The target is an ABM domain-containing protein from Alphaproteobacteria, and the sequence used here may be a single domain of it. The binding site combines an exposed strand near the N-terminus with a neighbouring helical surface. The binder is a nanobody (VHH).

Target sequence: MSKPIIETVTFKLNDNVTRADFVAAAKKMSPWVESREGFIHRRLSCGEDGTWIEHIHWANMDAAKAAAAEIGNAPGNANFLSAIN

Starting nanobody: DVQLVESGGGLVQPGGSLRLSCAASGFTFSGYFLGWFRQAPGKEREFIGAISGNSFRIYYEVSEKGRFTISRDNSKNTLYLQMNSLRPEDTAVYYCAAEHVSTGPGDPEYWGQGTLVTVSS

Backbone model:
């Protein structure tokens, strides 16, 4: 029986990445992540201390695994991935 | 020689809390995804959650979010599961498991022997 999964990623940005540039990179990634089989919802937030939290809801763990295996292969994701320290 | 040893299981009343530990040896602890699974009698083993080597990526099965918290202490080579608001339905053998982080989360390579949690009045 497959059950929904919440993926939580906590991170800081590299020193030379502005908040605006990172938000733009995250938006550029949106078409790719939203087209993944099993994708339900994505939320990105930043706390006052500069710690970012990304939550992604997936229909099951297989969907989360499949997306993780392919995330680096999509060229539109490069700026998002390279911004994270 | 890889070992994963769960502890902390026992009998607890409904609404109670329990903290499970999983002591690891025989591999570079920080290089592995660690996860918790459970299996109730007559049921399939089910995923609870998993945590990356640096603790930055955490996965939870949705129905358990908010009641269960996964953490790890790499200086002690130990994985934890904090369980709150326990219900009789949480009665199961709880297993920790490990998988190398180089390929992302997948099927675990190593399993512990399990620790029994019984939630009953």
């Amino acid at each position: 029986m497959s059950k929904p999964i919440i993926e939580t990623v906590t991170f800081k940005l590299n020193d030379n990445v502005t908040r605006a540039d990172f938000v733009a990179a995250a938006k550029k990634m949106s078409p790719w992540v939203e087209s993944r089989e099993g994708f339900i919802h994505r939320r990105l937030s930043c706390g006052e201390d500069g710690t970012w939290i990304e939550h992604i809801h997936w229909a099951n763990m297989d969907a989360a695994k499949a997306a993780a295996a392919e995330i680096g292969n999509a060229p539109g994701n490069a700026n998002f991935l390279s911004a994270i320290n | 020689d890889v070992q994963l040893v769960e502890s902390g299981g026992g009998l607890v009343q409904p609404g109670g809390s329990l903290r499970l530990s999983c002591a690891a040896s025989g591999f570079t602890f920080s290089g592995y995804f660690l996860g918790w699974f459970r299996q109730a009698p007559g049921k399939e083993r089910e995923f609870i959650g998993a945590i990356s080597g640096n603790s930055f990526r955490i996965y939870y099965e949705v129905s358990e979010k908010g009641r269960f918290t996964i953490s790890r202490d790499n200086s002690k080579n130990t994985l934890y599961l904090q369980m709150n608001s326990l219900r009789p339905e949480d009665t199961a053998v709880y297993y920790c498991a490990a998988e190398h982080v180089s390929t992302g989360p997948g099927d675990p390579e190593y399993w512990g022997q399990g620790t029994l949690v019984t939630v009953s009045s």

Every structure and every effect on binding described here comes from a computer prediction, and none has been measured. Residues are numbered sequentially along each chain, without an antibody numbering scheme.

In the starting design, CDR2 and the framework after it run alongside the target strand. Binder Phe56, Ile58, Tyr60 and Val62 form backbone hydrogen bonds with target Thr10, Thr8, Ile6 and Pro4, respectively. Binder Phe47 rests against target Ile5 and Met61, while salt bridges join binder Glu46 to target Lys3 and binder Arg57 to target Glu7.

Each step makes one substitution in the working design, which is the best-ranked nanobody so far.

## Step 1: Ser102 to Phe

Problem: Binder Ser102, in CDR3, has no steady contact with the target. How does Phe fare in its place?

Solution: The variant ranks better and becomes the working design. Phe102 lies against target Met61, Lys65 and Ala68, although binder Arg57 loses its salt bridge. The large ring probably helps by covering nonpolar helix surface that serine cannot reach.

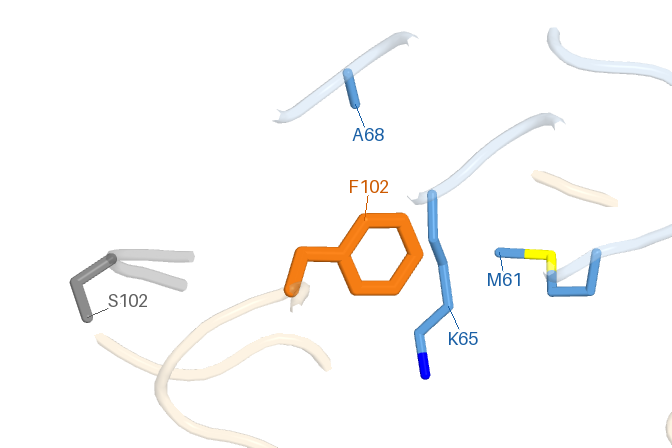
Ser102 to Phe, with the old binder laid onto the new pose, the old side chain gray, the new one orange, and target Met61, Lys65 and Ala68 blue. Here and below, any dashes link polar atoms that lie close in one sampled model; the text goes by what most predictions agree on, which may be fewer bonds.

## Step 2: Tyr59 to His

Problem: Binder Tyr59, in CDR2, sits against target Ile5, Glu7, Met61 and Ala64. What happens when it becomes His?

Solution: The design ranks worse, so Tyr stays. His59 hydrogen-bonds to target Glu7 and binder Arg57 regains its salt bridge, but the contact with target Ala64 disappears. The smaller, more polar ring seems to fill the space between strand and helix less well.

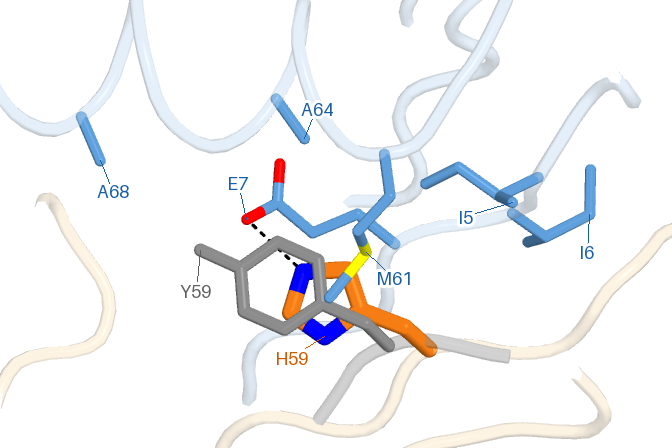
Tyr59 to His, among target Ile5, Glu7, Met61 and Ala64.

## Step 3: Gly106 to Glu

Problem: The backbone of binder Gly106, in CDR3, hydrogen-bonds to target Lys65. What does Glu do here?

Solution: The ranking is about the same, and Gly is kept. Glu106 finds no lasting partner. Binder Phe56 loses its backbone bond to target Thr10 while binder Arg57 recovers its salt bridge, so the gains and losses may offset each other.

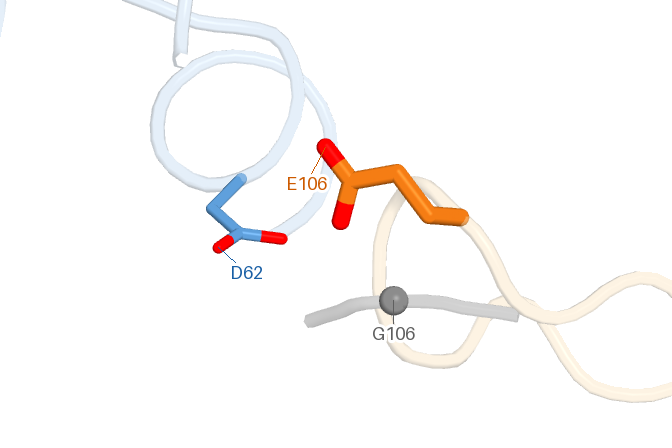
Gly106 to Glu, near target Asp62.

## Step 4: Pro105 to Asn

Problem: Binder Pro105, in CDR3, leans on target Asp62. How does Asn compare?

Solution: The two rank about equally, and Pro remains. Asn105 makes no steady target contact, which suggests that the proline's contact contributes little in this design.

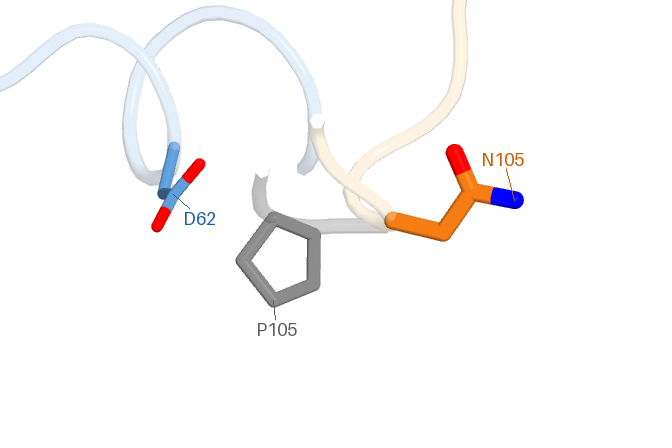
Pro105 to Asn, beside target Asp62.

## Step 5: Glu99 to Gln

Problem: Binder Glu99, in CDR3, forms a salt bridge with target Lys65. What follows from a substitution to Gln?

Solution: Gln ranks worse and is set aside. It only grazes target Lys65, and binder Pro105 comes away from target Asp62. Since Gln is close to Glu in size and shape, the missing negative charge is the likely cause.

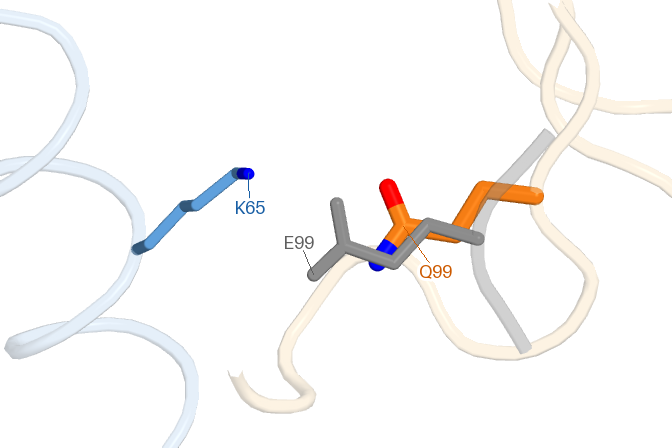
Glu99 to Gln, with target Lys65.

## Step 6: Glu99 to Arg

Problem: With binder Glu99 still paired to target Lys65, what is the effect of Arg at this position?

Solution: The result ranks worse, leaving Glu in place. Arg99 has no stable target contact, and binder Phe102 loses target Met61 and Lys65. Binder Pro105 shifts from target Asp62 to Lys65, and the salt bridge of binder Arg57 returns. A positive side chain cannot pair with lysine, and this probably unsettles CDR3.

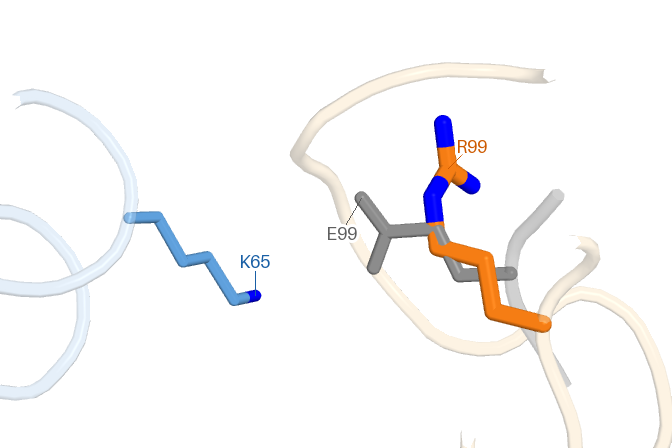
Glu99 to Arg, with target Lys65.

## Step 7: Phe56 to Met

Problem: Binder Phe56, in CDR2, shares a backbone hydrogen bond with target Thr10. How does the design respond to Met?

Solution: It ranks better, and Met56 joins Phe102 in the working design. The backbone bond persists and Met56 also meets target Phe11, though binder Gly106 loses its bond to target Lys65. A flexible nonpolar chain may settle against this end of the strand more easily than a rigid ring.

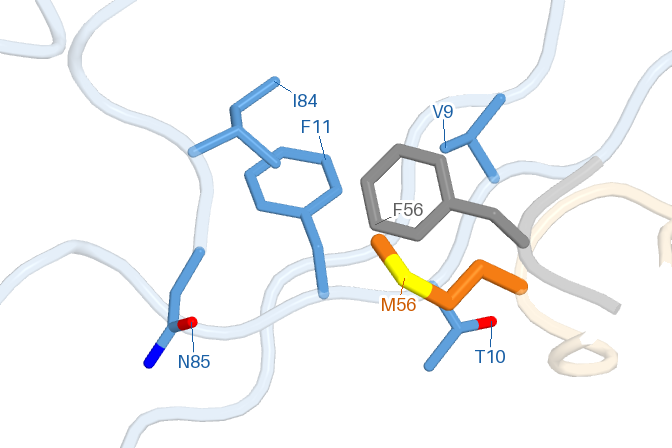
Phe56 to Met, near target Val9, Thr10, Phe11 and Ile84.

## Step 8: Tyr59 to Val

Problem: Binder Tyr59 touches target Ile5, Glu7, Met61 and Ala64, and now also hydrogen-bonds to that glutamate. Where does Val rank?

Solution: Val ranks worse and is not kept. It loses the hydrogen bond and target Ala64 but holds the other three contacts, while binder Arg57 settles against target Glu7. Valine is nonpolar but appears too short to span the site.

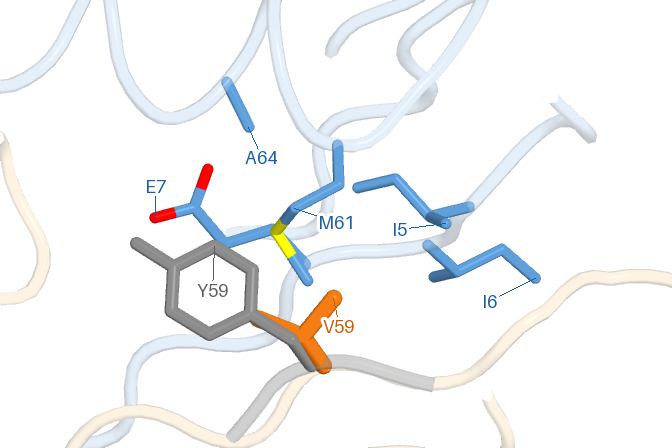
Tyr59 to Val, among target Ile5, Glu7, Met61 and Ala64.

## Step 9: Glu99 to Phe

Problem: What happens if binder Glu99, the salt-bridge partner of target Lys65, becomes Phe?

Solution: The variant ranks far worse, and Glu stays. Phe99 makes no consistent target contact, and binder Phe47 loses its hold on target Ile5. Besides removing the charge pair, the bulky ring may disturb how the nanobody sits on the target.

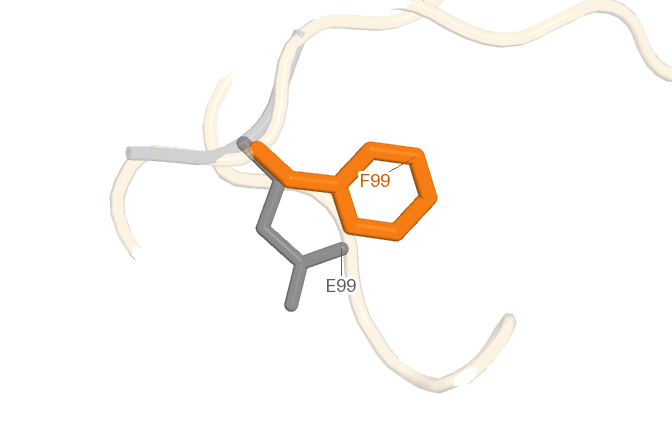
Glu99 to Phe, with the old binder laid onto the new pose and no target residue close enough to draw.

## Step 10: Gly106 to Asp

Problem: Binder Gly106 now only brushes target Lys65. How does Asp fare there?

Solution: The ranking is essentially unchanged, so Gly remains. Asp106 touches the lysine just as lightly. As with Glu at this position, placing an acid near a lysine is not enough to produce a salt bridge.

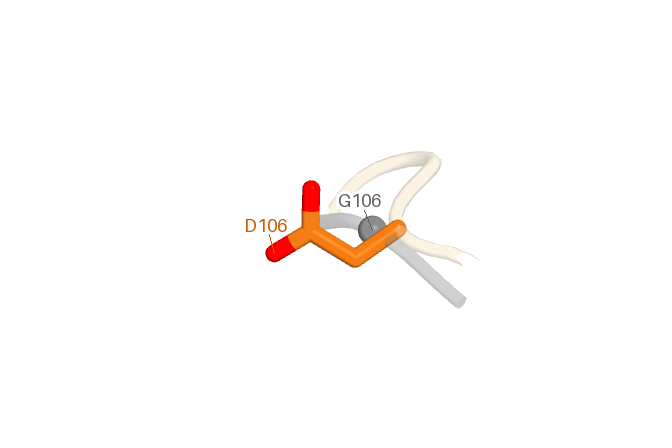
Gly106 to Asp, with no target residue near enough to show.

## Step 11: Ile58 to Tyr

Problem: Binder Ile58, in CDR2, pairs backbone to backbone with target Thr8. What does a substitution to Tyr do?

Solution: Tyr ranks worse, and Ile is retained. The backbone bond survives and binder Gly106 regains its bond to target Lys65, so the contacts do not explain the drop.

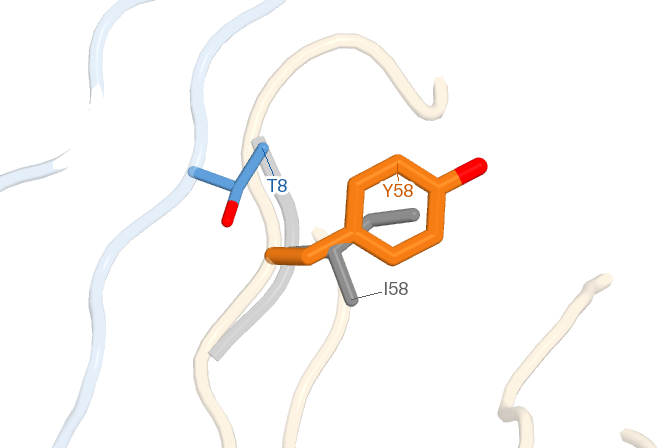
Ile58 to Tyr, beside target Thr8.

## Step 12: Tyr59 to Asp

Problem: Binder Tyr59 contacts target Ile5, Met61 and Ala64, and both touches and hydrogen-bonds to target Glu7. How does Asp compare?

Solution: It ranks far worse and is discarded. Asp59 reaches only target Ile5 and Glu7, losing the helix and the hydrogen bond. New contacts from binder Arg57 to target Glu7 and binder Gly106 to target Lys65 do not compensate. Lost packing and a negative charge beside the target's glutamate probably both contribute.

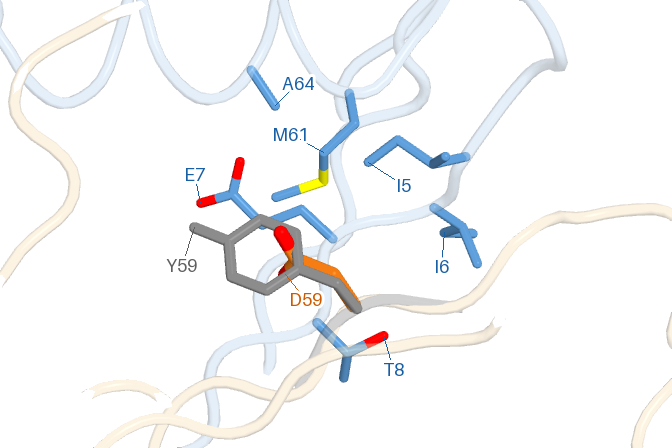
Tyr59 to Asp, among target Ile5, Glu7, Met61 and Ala64.

## Step 13: Tyr59 to Glu

Problem: Binder Tyr59 has the same contacts with target Ile5, Glu7, Met61 and Ala64. What about Glu, one carbon longer than Asp?

Solution: This variant also ranks far worse, so Tyr stays. The prediction gives no reliable arrangement of the complex, and no contacts can be read from it. The outcome fits the idea that an acid is poorly suited to a largely nonpolar patch bordered by target Glu7.

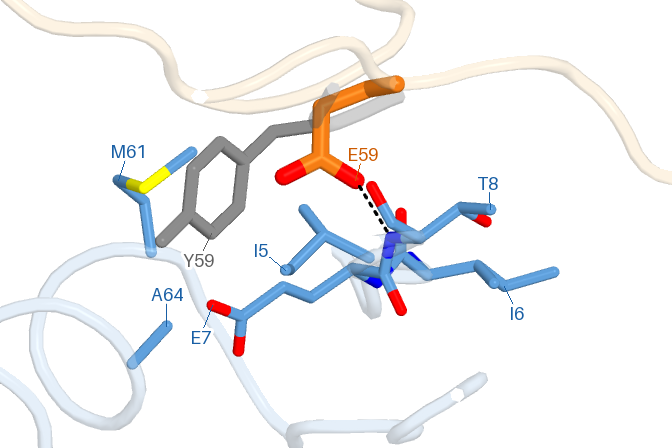
Tyr59 to Glu, with target Ile5, Glu7, Met61 and Ala64.

## Step 14: Phe33 to Leu

Problem: Binder Phe33, in CDR1, makes no steady target contact. What is the effect of Leu?

Solution: The design ranks better, and Leu33 is carried forward. Leu itself only skims target Met61 and Lys65, but the contacts of CDR3 change. Binder Pro105 gains target Ala66, and the backbone of binder Gly106 hydrogen-bonds to target Asp62 and Lys65. Meanwhile, binder Phe102 gives up target Met61 and Lys65, and binder Tyr59 loses its hydrogen bond. The smaller side chain may act indirectly, giving CDR3 room to lie more favorably on the helix.

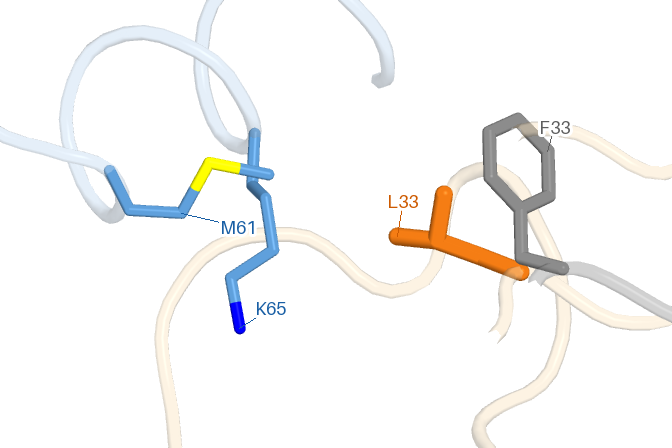
Phe33 to Leu, near target Met61 and Lys65.

## Step 15: Phe102 to Ser

Problem: Binder Phe102 now rests on target Ala68 alone. What happens when it returns to Ser?

Solution: The variant ranks about level with the working design, which keeps Phe. Ser102 has no lasting target contact. The ring that helped in step 1 seems to matter less alongside binder Leu33, perhaps because other CDR3 residues now hold the helix.

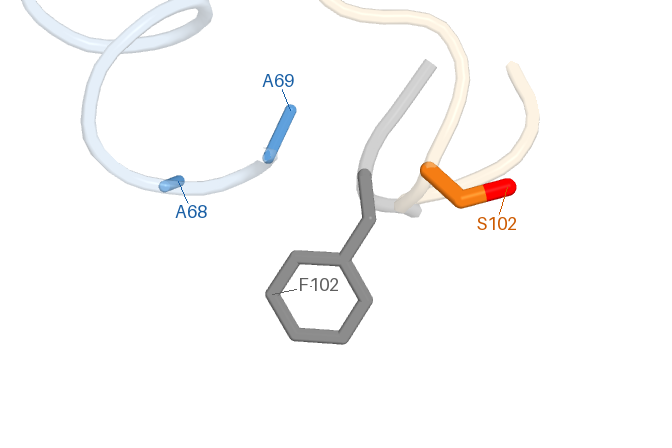
Phe102 to Ser, near target Ala68 and Ala69.

## Step 16: Tyr59 to Val, with Leu33

Problem: Binder Tyr59 still lies against target Ile5, Glu7, Met61 and Ala64, but without its hydrogen bond. How does Val fare in this setting?

Solution: Val again ranks worse and is dropped. It misses target Ala64, while binder Arg57 gains contact with target Glu7. Because Tyr is preferred even without the hydrogen bond, its advantage likely lies in its size and packing.

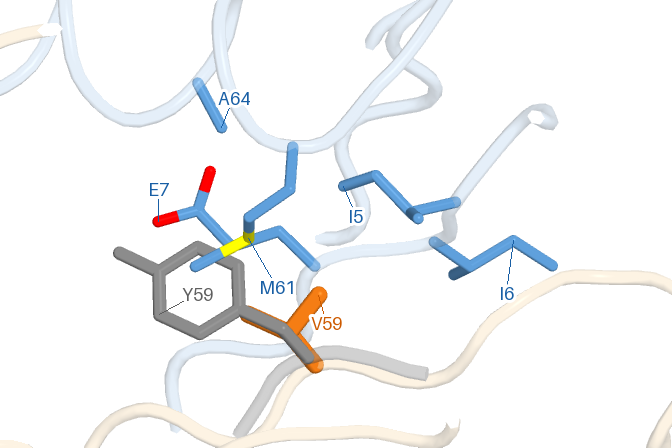
Tyr59 to Val, with target Ile5, Glu7, Met61 and Ala64.

## Step 17: Tyr59 to His, with Leu33

Problem: With binder Tyr59 touching those same four target residues, where does His rank?

Solution: His ranks worse, and the working design is unchanged. His59 keeps target Ile5, Glu7 and Met61 but not Ala64. Binder Arg57 comes against target Glu7, and binder Glu46 loses its salt bridge to target Lys3. An aromatic ring apparently needs enough reach to serve here.

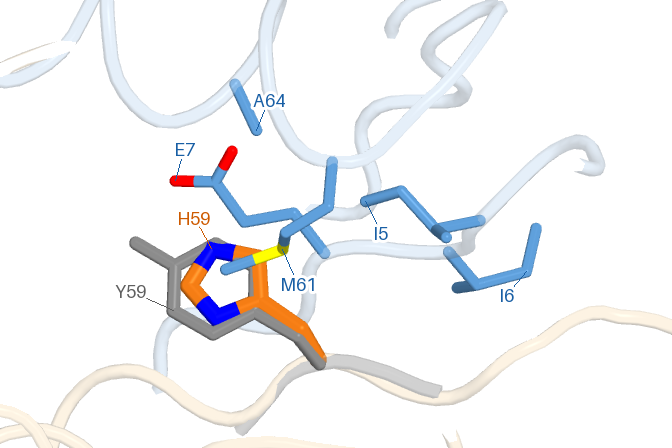
Tyr59 to His, with target Ile5, Glu7, Met61 and Ala64.

## Step 18: Glu109 to Asp

Problem: Binder Glu109, in CDR3, has no regular contact with the target. What does shortening it to Asp do?

Solution: The ranking hardly moves, and Glu is kept. Asp109 makes no steady contact either, so this exchange of one acid for another probably leaves the interface alone.

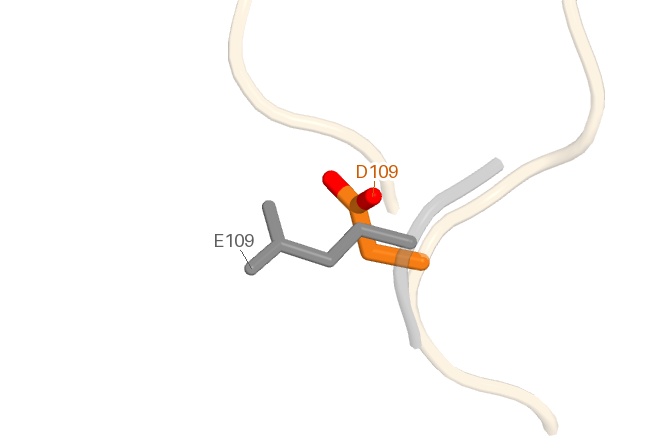
Glu109 to Asp, with no target residue close enough to draw.

## The best-ranked design

The best design is the one from step 14, carrying Phe33 to Leu, Phe56 to Met and Ser102 to Phe. It ranks far better than the start, and its interface is predicted with confidence.

Final nanobody: DVQLVESGGGLVQPGGSLRLSCAASGFTFSGYLLGWFRQAPGKEREFIGAISGNSMRIYYEVSEKGRFTISRDNSKNTLYLQMNSLRPEDTAVYYCAAEHVFTGPGDPEYWGQGTLVTVSS

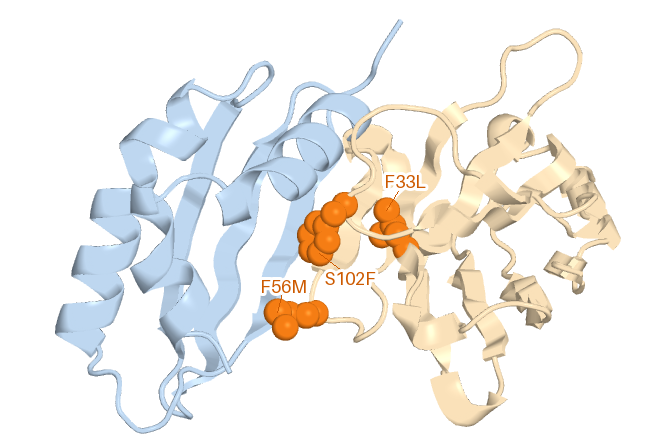
The whole final complex, with the target pale blue, the binder pale orange and the side chains that differ from the start as orange spheres.

## What this target wants from a binder

The predictions favor a binder that pairs with the target's strand while covering the adjacent helix. Binder positions 56, 58, 60 and 62 supply the backbone hydrogen bonds, and side chains matter along this stretch too. Flexible, nonpolar Met is preferred to Phe at 56, where it lies on target Val9 in the final model, and Ile is preferred to Tyr at 58. Binder Phe47 adds nonpolar contact, and binder Glu46 and Arg57 pair with target Lys3 and Glu7, though no substitution tests these three.

The clearest preferences are at binder positions 59 and 99. Position 59 favors the large aromatic side chain of Tyr, reaching from target Ile5 and Glu7 across to Met61 and Ala64. Position 99 favors negatively charged Glu opposite target Lys65. Leu at binder position 33 appears to help binder Pro105 and Gly106 meet the helix, and with it present, Phe and Ser rank alike at 102.

For predicted binding, extra acids at binder position 106 bring no benefit. The substitutions to avoid are smaller side chains at 59, above all acidic ones, and neutral or positive side chains at 99, above all bulky Phe.